# Nanobody variants against the polyketide synthase PksJ

Target, from bacterial PksJ: MDKEQLINYMKMTLAEIIGCDADDIDENTSFFKLGITSVQALKVINKMRKKLNVEINPAAIFQYKCISDLAAYFLTLI

Starting nanobody: EVQLQASGGGLVQPGGSLRLSCAASGITLSDYDMSWYRQAPGKQREVVATILAEGIIAYQDSVEGRFTISRDMAKNTVYLQMNSLKPEDTAVYFCNAESAYRIDVDYWGQGTQVTVSS

Structure prediction before any mutation:
Amino acid sequence: MDKEQLINYMKMTLAEIIGCDADDIDENTSFFKLGITSVQALKVINKMRKKLNVEINPAAIFQYKCISDLAAYFLTLI
Amino acid sequence: EVQLQASGGGLVQPGGSLRLSCAASGITLSDYDMSWYRQAPGKQREVVATILAEGIIAYQDSVEGRFTISRDMAKNTVYLQMNSLKPEDTAVYFCNAESAYRIDVDYWGQGTQVTVSS
Repeated sequence: MDKEQLINYMKMTLAEIIGCDADDIDENTSFFKLGITSVQALKVINKMRKKLNVEINPAAIFQYKCISDLAAYFLTLI
Repeated sequence: EVQLQASGGGLVQPGGSLRLSCAASGITLSDYDMSWYRQAPGKQREVVATILAEGIIAYQDSVEGRFTISRDMAKNTVYLQMNSLKPEDTAVYFCNAESAYRIDVDYWGQGTQVTVSS
């Protein structure tokens, strides 16, 4: 899975959780500007754990500003 | 057959408390991430609290410090303790079970009405 594929999956996942169109999510927009709550962040991370079949620190979403940065982190784990 | 039976809603004054219960059958809570969602009239359904199968808990910012999610594995039941209730907490509350291991496998309860009004 390359970075572009991972970003698209993360957009789809986040869109489902917050109730918007994945095409409306810019991977460089900060999670705080997107209005992501702690419980939504946890659900994103948990879905990525299942998708990537890896151990992911749940605090990872608080360490990275946007989808693009978080996707780069995930690539280091697979 | 999987069933999630939510109960415990009602009418309460601002500042009051309620405890919601979600009795599960057909699943084992240790294999599922359990969540409470709510939907107010004219609004989208939103996640309020989640407890993962391994026990990690998170809350929506507006309820943190007031609501507590918990579970009783022996009763196969998930709870939402709601304290310091506000009119803006008025909604139908739903419990949700999502497989901890399988992508896109989840179940929903029918919901229980919570009304906070003086």

The site centres on a target helix running from hydrophobic Val39 and Leu42, past Lys43 and Asn46, to basic Lys47, Arg49 and Lys50. The starting binder covers the hydrophobic end with CDR2 and framework residues, while CDR1 and CDR3 meet the polar and charged side chains. Numbering is sequential along each chain and follows no antibody scheme.

All structures and binding outcomes here are computed, not measured. Each design modifies the baseline, the best sequence so far.

## 1. L52Y + Y59R + S99G

Binder Leu52 rests against target Leu42 and Asn46, Tyr59 grazes target Ser38 and Val39, and Ser99 makes a backbone hydrogen bond to target Lys50. If these changes are introduced, the predicted verdict is impaired binding. No reliable pose emerges, so contacts cannot explain the loss.

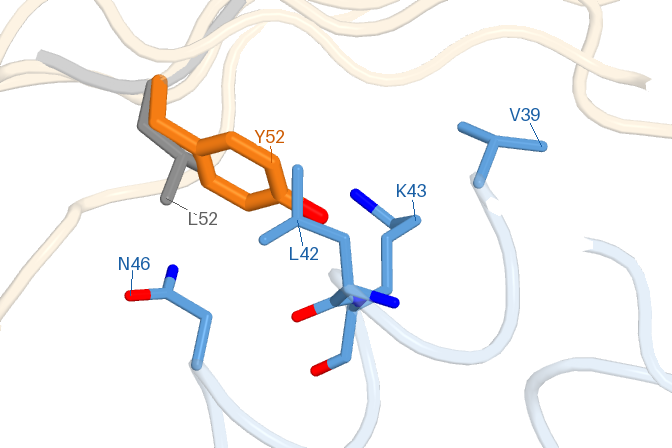
L52Y overlaid on the baseline pose, with the old side chain gray, the new one orange, and target Val39, Leu42, Lys43 and Asn46 blue. The close-ups each come from a single predicted structure, whose polar contacts are dashed; the text counts only contacts that most of the models share.

## 2. S35R + Y59V + E98R

Binder Ser35 hydrogen-bonds to target Lys43, Tyr59 makes only glancing contact, and Glu98 forms salt bridges with target Lys43, Lys47 and Lys50. The variant has lower predicted affinity than the baseline. Its placement is uncertain, but the lysines plausibly repel the new arginines.

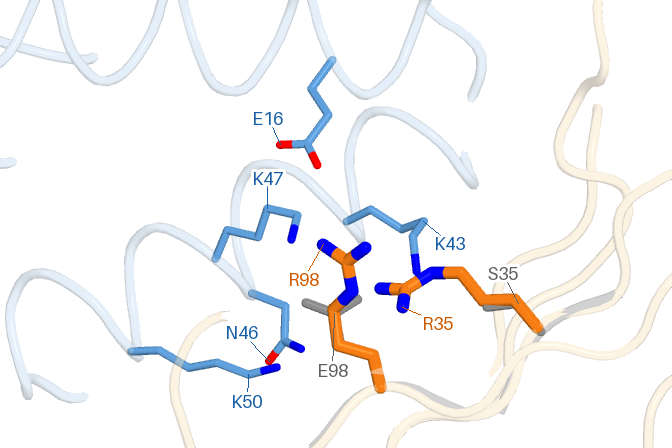
E98R and S35R overlaid on the baseline pose, near target Lys43, Lys47 and Lys50.

## 3. E98Q + S99D + R102N

Binder Glu98 and Ser99 engage the target lysines, whereas Arg102 has no steady partner. Under these changes, computed affinity goes down. The pose is unresolved; neutralizing Glu98 is a possible cause, though not tested alone.

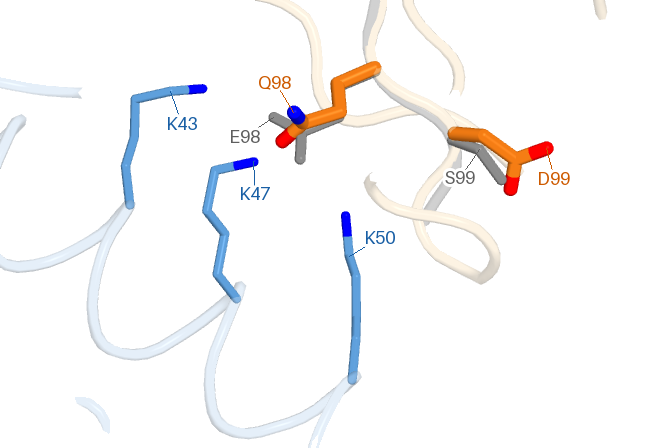
E98Q and S99D overlaid on the baseline pose, beside target Lys43, Lys47 and Lys50.

## 4. T50Y + Y101R

Binder Thr50 scarcely reaches target Val39, Leu42 and Lys43, and Tyr101 makes no lasting contact. If both are replaced, the prediction is a large improvement, and this design becomes the baseline.

Tyr50 lies against target Leu42 and Lys43 and hydrogen-bonds to Asn46, while Arg101 only brushes target Lys50. Binder Tyr37 gains packing and a hydrogen bond with target Lys43, and Tyr59 gains a backbone hydrogen bond to target Ser38. The new ring probably fills space that threonine leaves open, although the changes are not separated here.

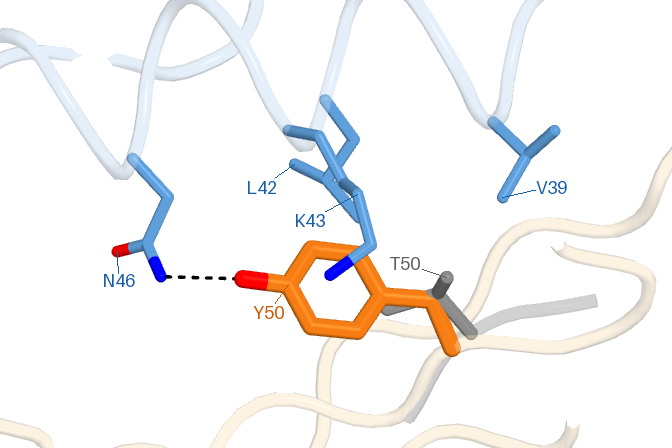
T50Y with target Val39, Leu42, Lys43 and Asn46.

## 5. Y50H + R101Y

Binder Tyr50 contacts target Leu42, Lys43 and Asn46, and Arg101 grazes target Lys50. This variant's modelled affinity is far lower, with no dependable pose. Histidine may be too small and polar to stand in for tyrosine, but the reversion at 101 could also contribute.

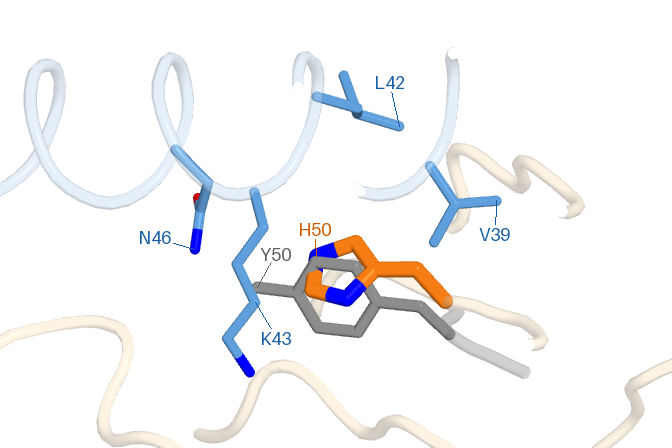
Y50H with target Val39, Leu42, Lys43 and Asn46.

## 6. R102D

Binder Arg102 just reaches target Lys50. Under R102D, predicted affinity holds steady, and the baseline stays. Aspartate makes the same marginal contact, suggesting that this position is too peripheral for its charge to matter much.

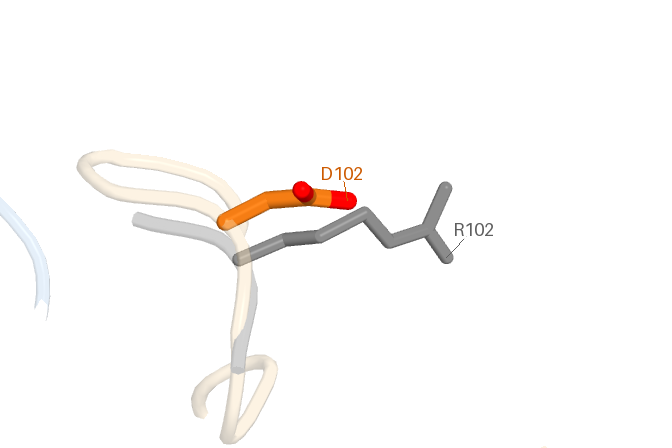
R102D, with no target residue close enough to draw.

## 7. S99D + A100T

Binder Ser99 and Ala100 make backbone hydrogen bonds to target Lys50 and Arg49, respectively. If both changes are made, expected binding is about the same, and the pair is not kept. Asp99 retains its bond, but Thr100 loses the one to Arg49 and only skims Lys50.

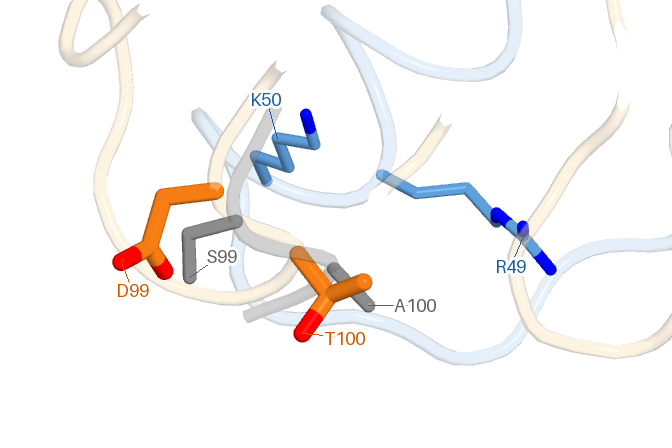
S99D and A100T with target Arg49 and Lys50.

## 8. S99D

Binder Ser99, with its backbone bond to target Lys50, now changes alone. The variant has higher predicted affinity and becomes the baseline. Asp99 makes the same bond, so the gain may reflect longer-range attraction to the basic helix. A100T appears to offset that gain in design 7.

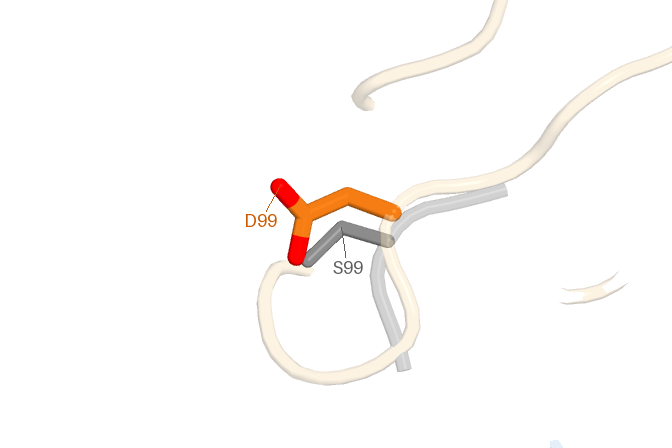
S99D, with no target residue near enough to show.

## 9. Y50K + I56L + Y59S

Binder Tyr50 covers target Leu42, Lys43 and Asn46, Ile56 also meets Leu42, and Tyr59 has a backbone bond to target Ser38. Under these changes, computed affinity falls sharply. No trustworthy pose results, but exchanging a ring for a positive charge beside target Lys43 is probably unfavorable.

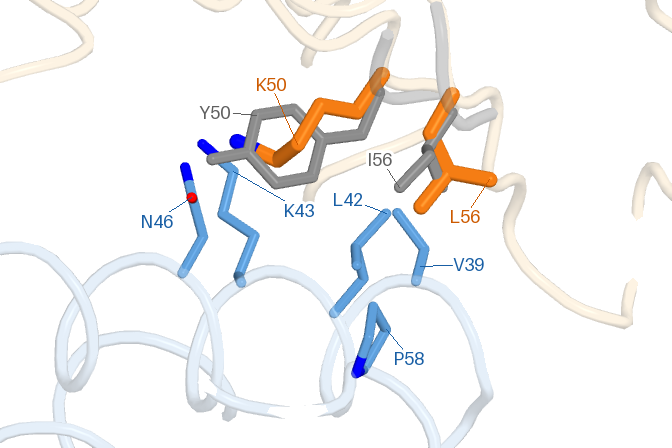
Y50K and I56L overlaid on the baseline pose, near target Leu42, Lys43, Asn46 and Pro58.

## 10. Y50D

Binder Tyr50 sits on target Leu42, Lys43 and Asn46, hydrogen-bonding to the last. If aspartate is introduced, the predicted verdict is severe impairment.

Asp50 contacts target Val39 and forms a salt bridge with Lys43, and binder Glu98 gains one with target Lys47. However, position 50 loses Leu42 and Asn46, binder Gln44 loses target Gly19, and binder Val47 loses Lys43. Charge pairing apparently cannot replace tyrosine's bulk and reach.

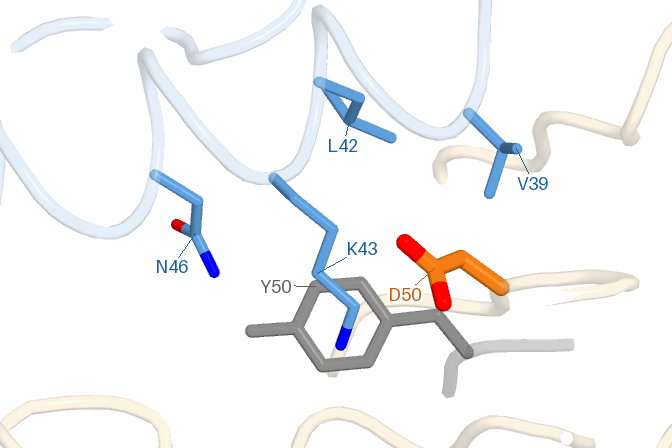
Y50D with target Val39, Leu42, Lys43 and Asn46.

## 11. E54D + A100T + I103V

Binder Glu54 has no steady contact, Ala100 has a backbone bond to target Arg49, and Ile103 leans on target Lys47, Lys50 and Lys51. The variant's modelled affinity is higher, and all three changes enter the baseline.

Thr100 keeps the backbone bond and adds a further hydrogen bond to Arg49. Val103 meets the same lysines, Asp54 remains free, and binder Tyr50 loses packing on target Asn46 while still bonding to it. No single change can be credited.

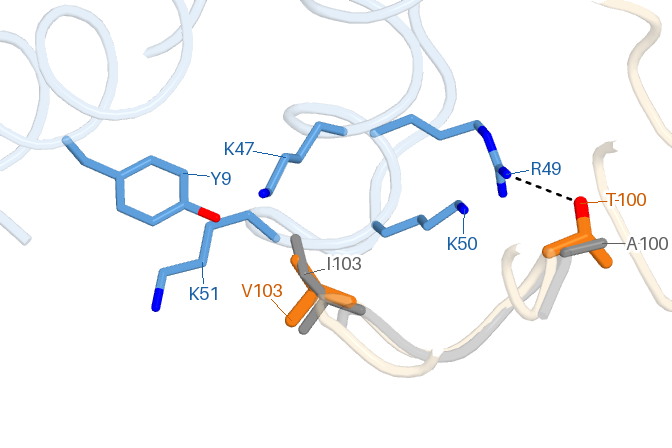
I103V and A100T with target Tyr9, Lys47, Arg49, Lys50 and Lys51.

## 12. Y50I + L52T

Binder Tyr50 and Leu52 both contact target Leu42 and Asn46, with Tyr50 also reaching Lys43. Under this pair, expected affinity drops steeply, and the pose is uncertain. The smaller, β-branched replacements probably cover the helix poorly, and isoleucine lacks tyrosine's hydroxyl.

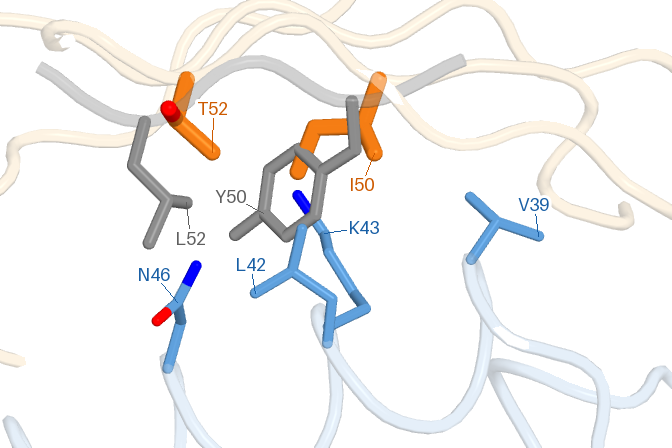
Y50I and L52T with target Val39, Leu42, Lys43 and Asn46.

## 13. Y50K + Y59V + R101S

Binder Tyr50 holds the middle of the helix, Tyr59 bonds to target Ser38, and Arg101 brushes target Lys50. If all three are replaced, binding is predicted to suffer greatly. No pose is reliable, though Y50K, shared with design 9, is the likeliest cause.

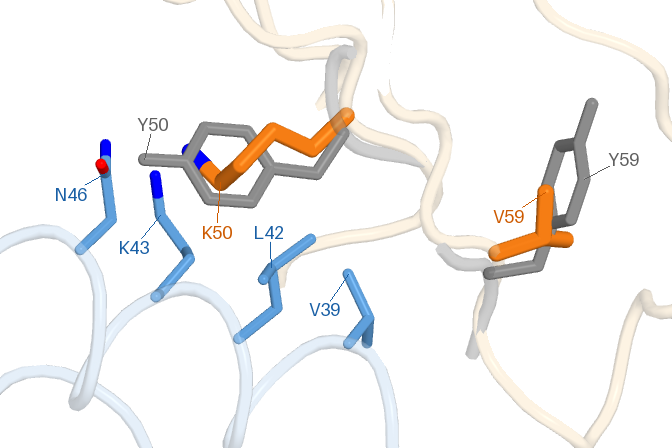
Y50K and Y59V overlaid on the baseline pose, near target Val39, Leu42, Lys43 and Asn46.

## 14. Y59V + T100A + V103I

Binder Tyr59 and Thr100 bond to target Ser38 and Arg49, respectively, and Val103 rests on target Lys47, Lys50 and Lys51. This variant has lower computed affinity. Val59 loses the Ser38 bond and merely grazes target Val39, Ala100 keeps only its backbone bond, and Ile103 misses Lys51. Binder Asp104 also loses its salt bridge with target Lys47. These losses may add up.

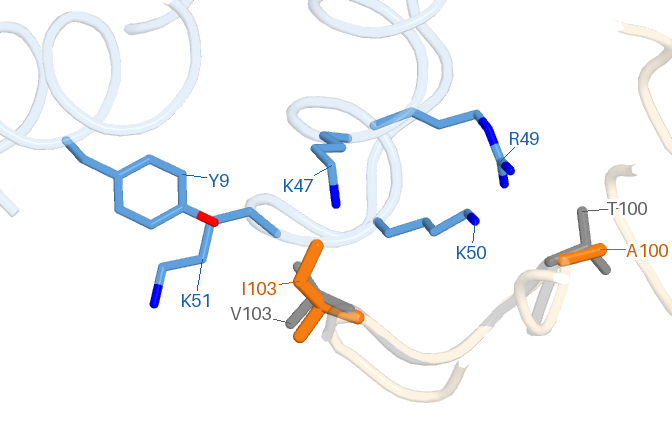
V103I and T100A with target Tyr9, Lys47, Arg49, Lys50 and Lys51.

## 15. T100A

Binder Thr100 engages target Arg49 through backbone and side-chain hydrogen bonds. Under T100A, predicted affinity holds steady, and the baseline keeps threonine. Alanine preserves the backbone bond, so the hydroxyl seems dispensable, pointing to Y59V, V103I or both for the decline in design 14.

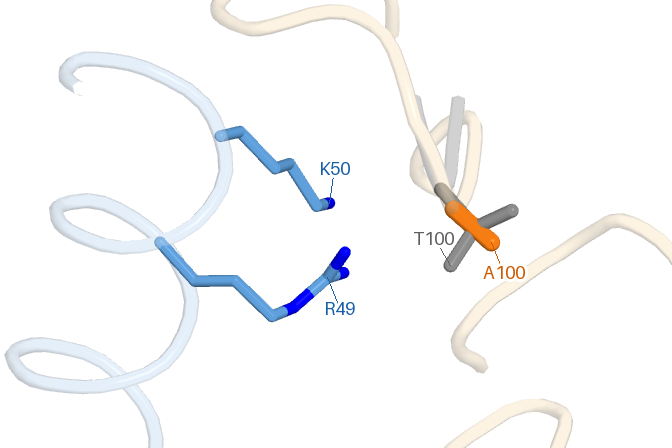
T100A with target Arg49 and Lys50.

## 16. Y50T + T100A + V103Y

Binder Tyr50 spans target Leu42, Lys43 and Asn46, Thr100 bonds to target Arg49, and Val103 meets target Lys47, Lys50 and Lys51. If these changes are introduced, the modelled result is a large impairment.

Thr50 retains only Lys43, Ala100 keeps the backbone bond, and Tyr103 misses Lys47. Binder Tyr37 loses Lys43 and Asp104 loses Lys47, which now pairs with binder Glu98. Removing the ring at 50 probably matters, and bulk at 103 may too.

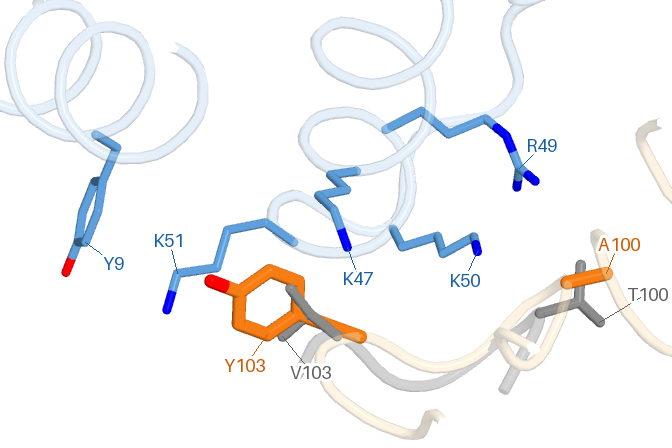
V103Y and T100A with target Tyr9, Lys47, Arg49, Lys50 and Lys51.

## 17. L52W

Binder Leu52 lies against target Leu42 and Asn46. The tryptophan variant has far lower predicted affinity. Trp52 keeps those partners and adds target Arg49 and Pro58, and binder Tyr50 regains packing on Asn46. Yet binder Ile56 and Ala58 lose Leu42, and Asp61 loses target Thr37. The large ring likely levers neighboring residues off the hydrophobic end.

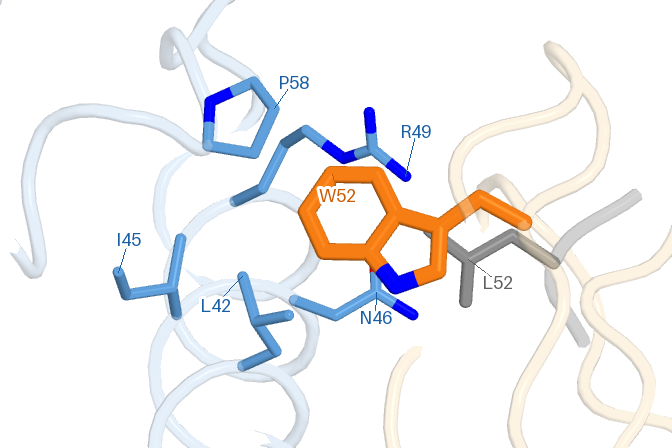
L52W with target Leu42, Ile45, Asn46, Arg49 and Pro58.

## 18. S35P + Y50S + A58L

Binder Ser35 bonds to target Lys43, Tyr50 covers the middle of the helix, and Ala58 fits against target Val39 and Leu42. Under these changes, computed affinity goes far down, with no credible pose. Proline may distort its strand, serine may leave a cavity, and leucine may crowd the interface.

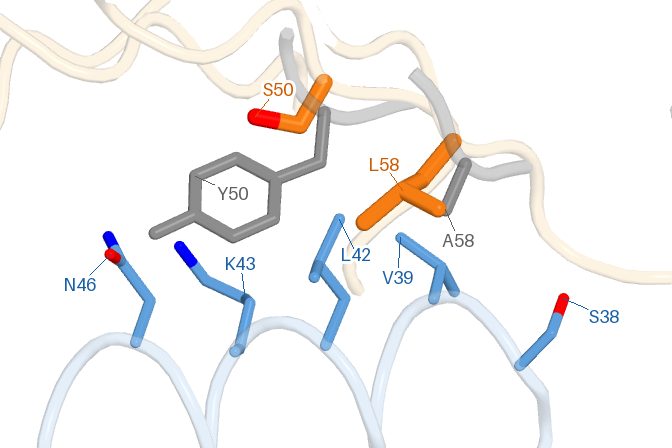
A58L and Y50S overlaid on the baseline pose, near target Ser38, Val39, Leu42, Lys43 and Asn46.

## 19. D104W

Binder Asp104 forms a salt bridge with target Lys47. If tryptophan replaces it, the predicted verdict is much weaker binding. Trp104 hydrogen-bonds to target Tyr9 and contacts target Thr13, Glu16 and Lys47, but the salt bridge disappears and binder Thr100 loses a hydrogen bond to target Arg49. The added surface apparently fails to repay the lost charge pair.

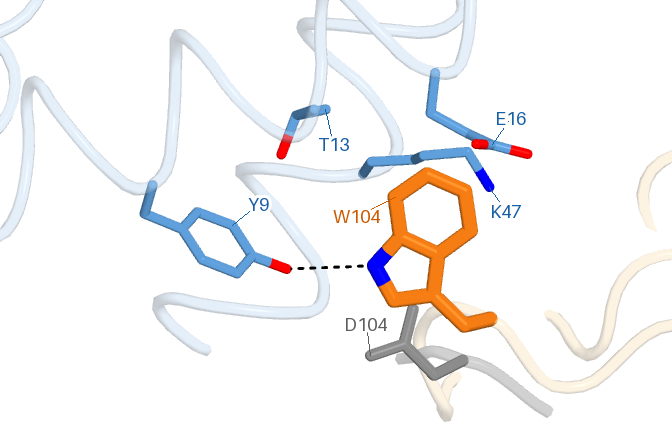
D104W with target Tyr9, Thr13, Glu16 and Lys47.

## The best design and what the predictions favor

Design 11 is best overall, with far better predicted binding than the start. It carries T50Y + E54D + S99D + A100T + Y101R + I103V.

Final nanobody: EVQLQASGGGLVQPGGSLRLSCAASGITLSDYDMSWYRQAPGKQREVVAYILADGIIAYQDSVEGRFTISRDMAKNTVYLQMNSLKPEDTAVYFCNAEDTRRVDVDYWGQGTQVTVSS

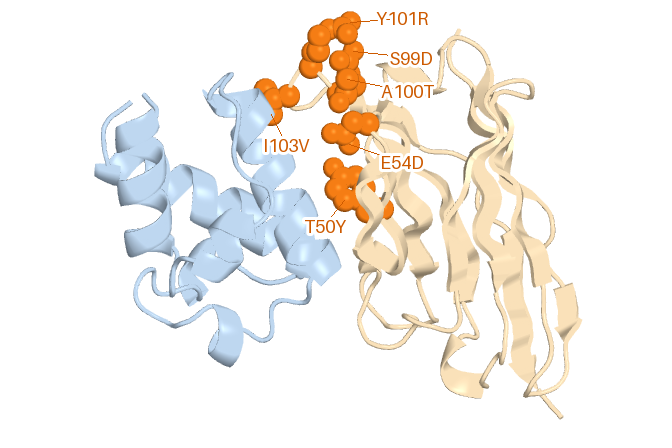
The final complex, with the target pale blue, the binder pale orange, and side chains differing from the start as orange spheres.

The predictions favor tyrosine at binder position 50, covering target Leu42 and Lys43 and hydrogen-bonding to Asn46. Every design replacing it fares far worse, although only Y50D does so in isolation. Around it, modest hydrophobic side chains at binder Val47, Leu52, Ile56 and Ala58 cover the patch formed by target Val39 and Leu42. Binder Ser35 and Tyr37 bond to target Lys43, and Tyr59 to target Ser38.

Toward the basic end, the modelled interface favors acidic binder residues: Asp33, Glu98 and Asp104 form salt bridges, and Asp99 helps without one. Compact Val103 fits against the target lysines, while binder position 100 accepts alanine or threonine in the final design and 102 tolerates either charge.

The predictions disfavor tryptophan at 52 or 104 and, less certainly, positive charges at 35, 50 or 98. They also argue against gaining new contacts at the cost of established packing or salt bridges.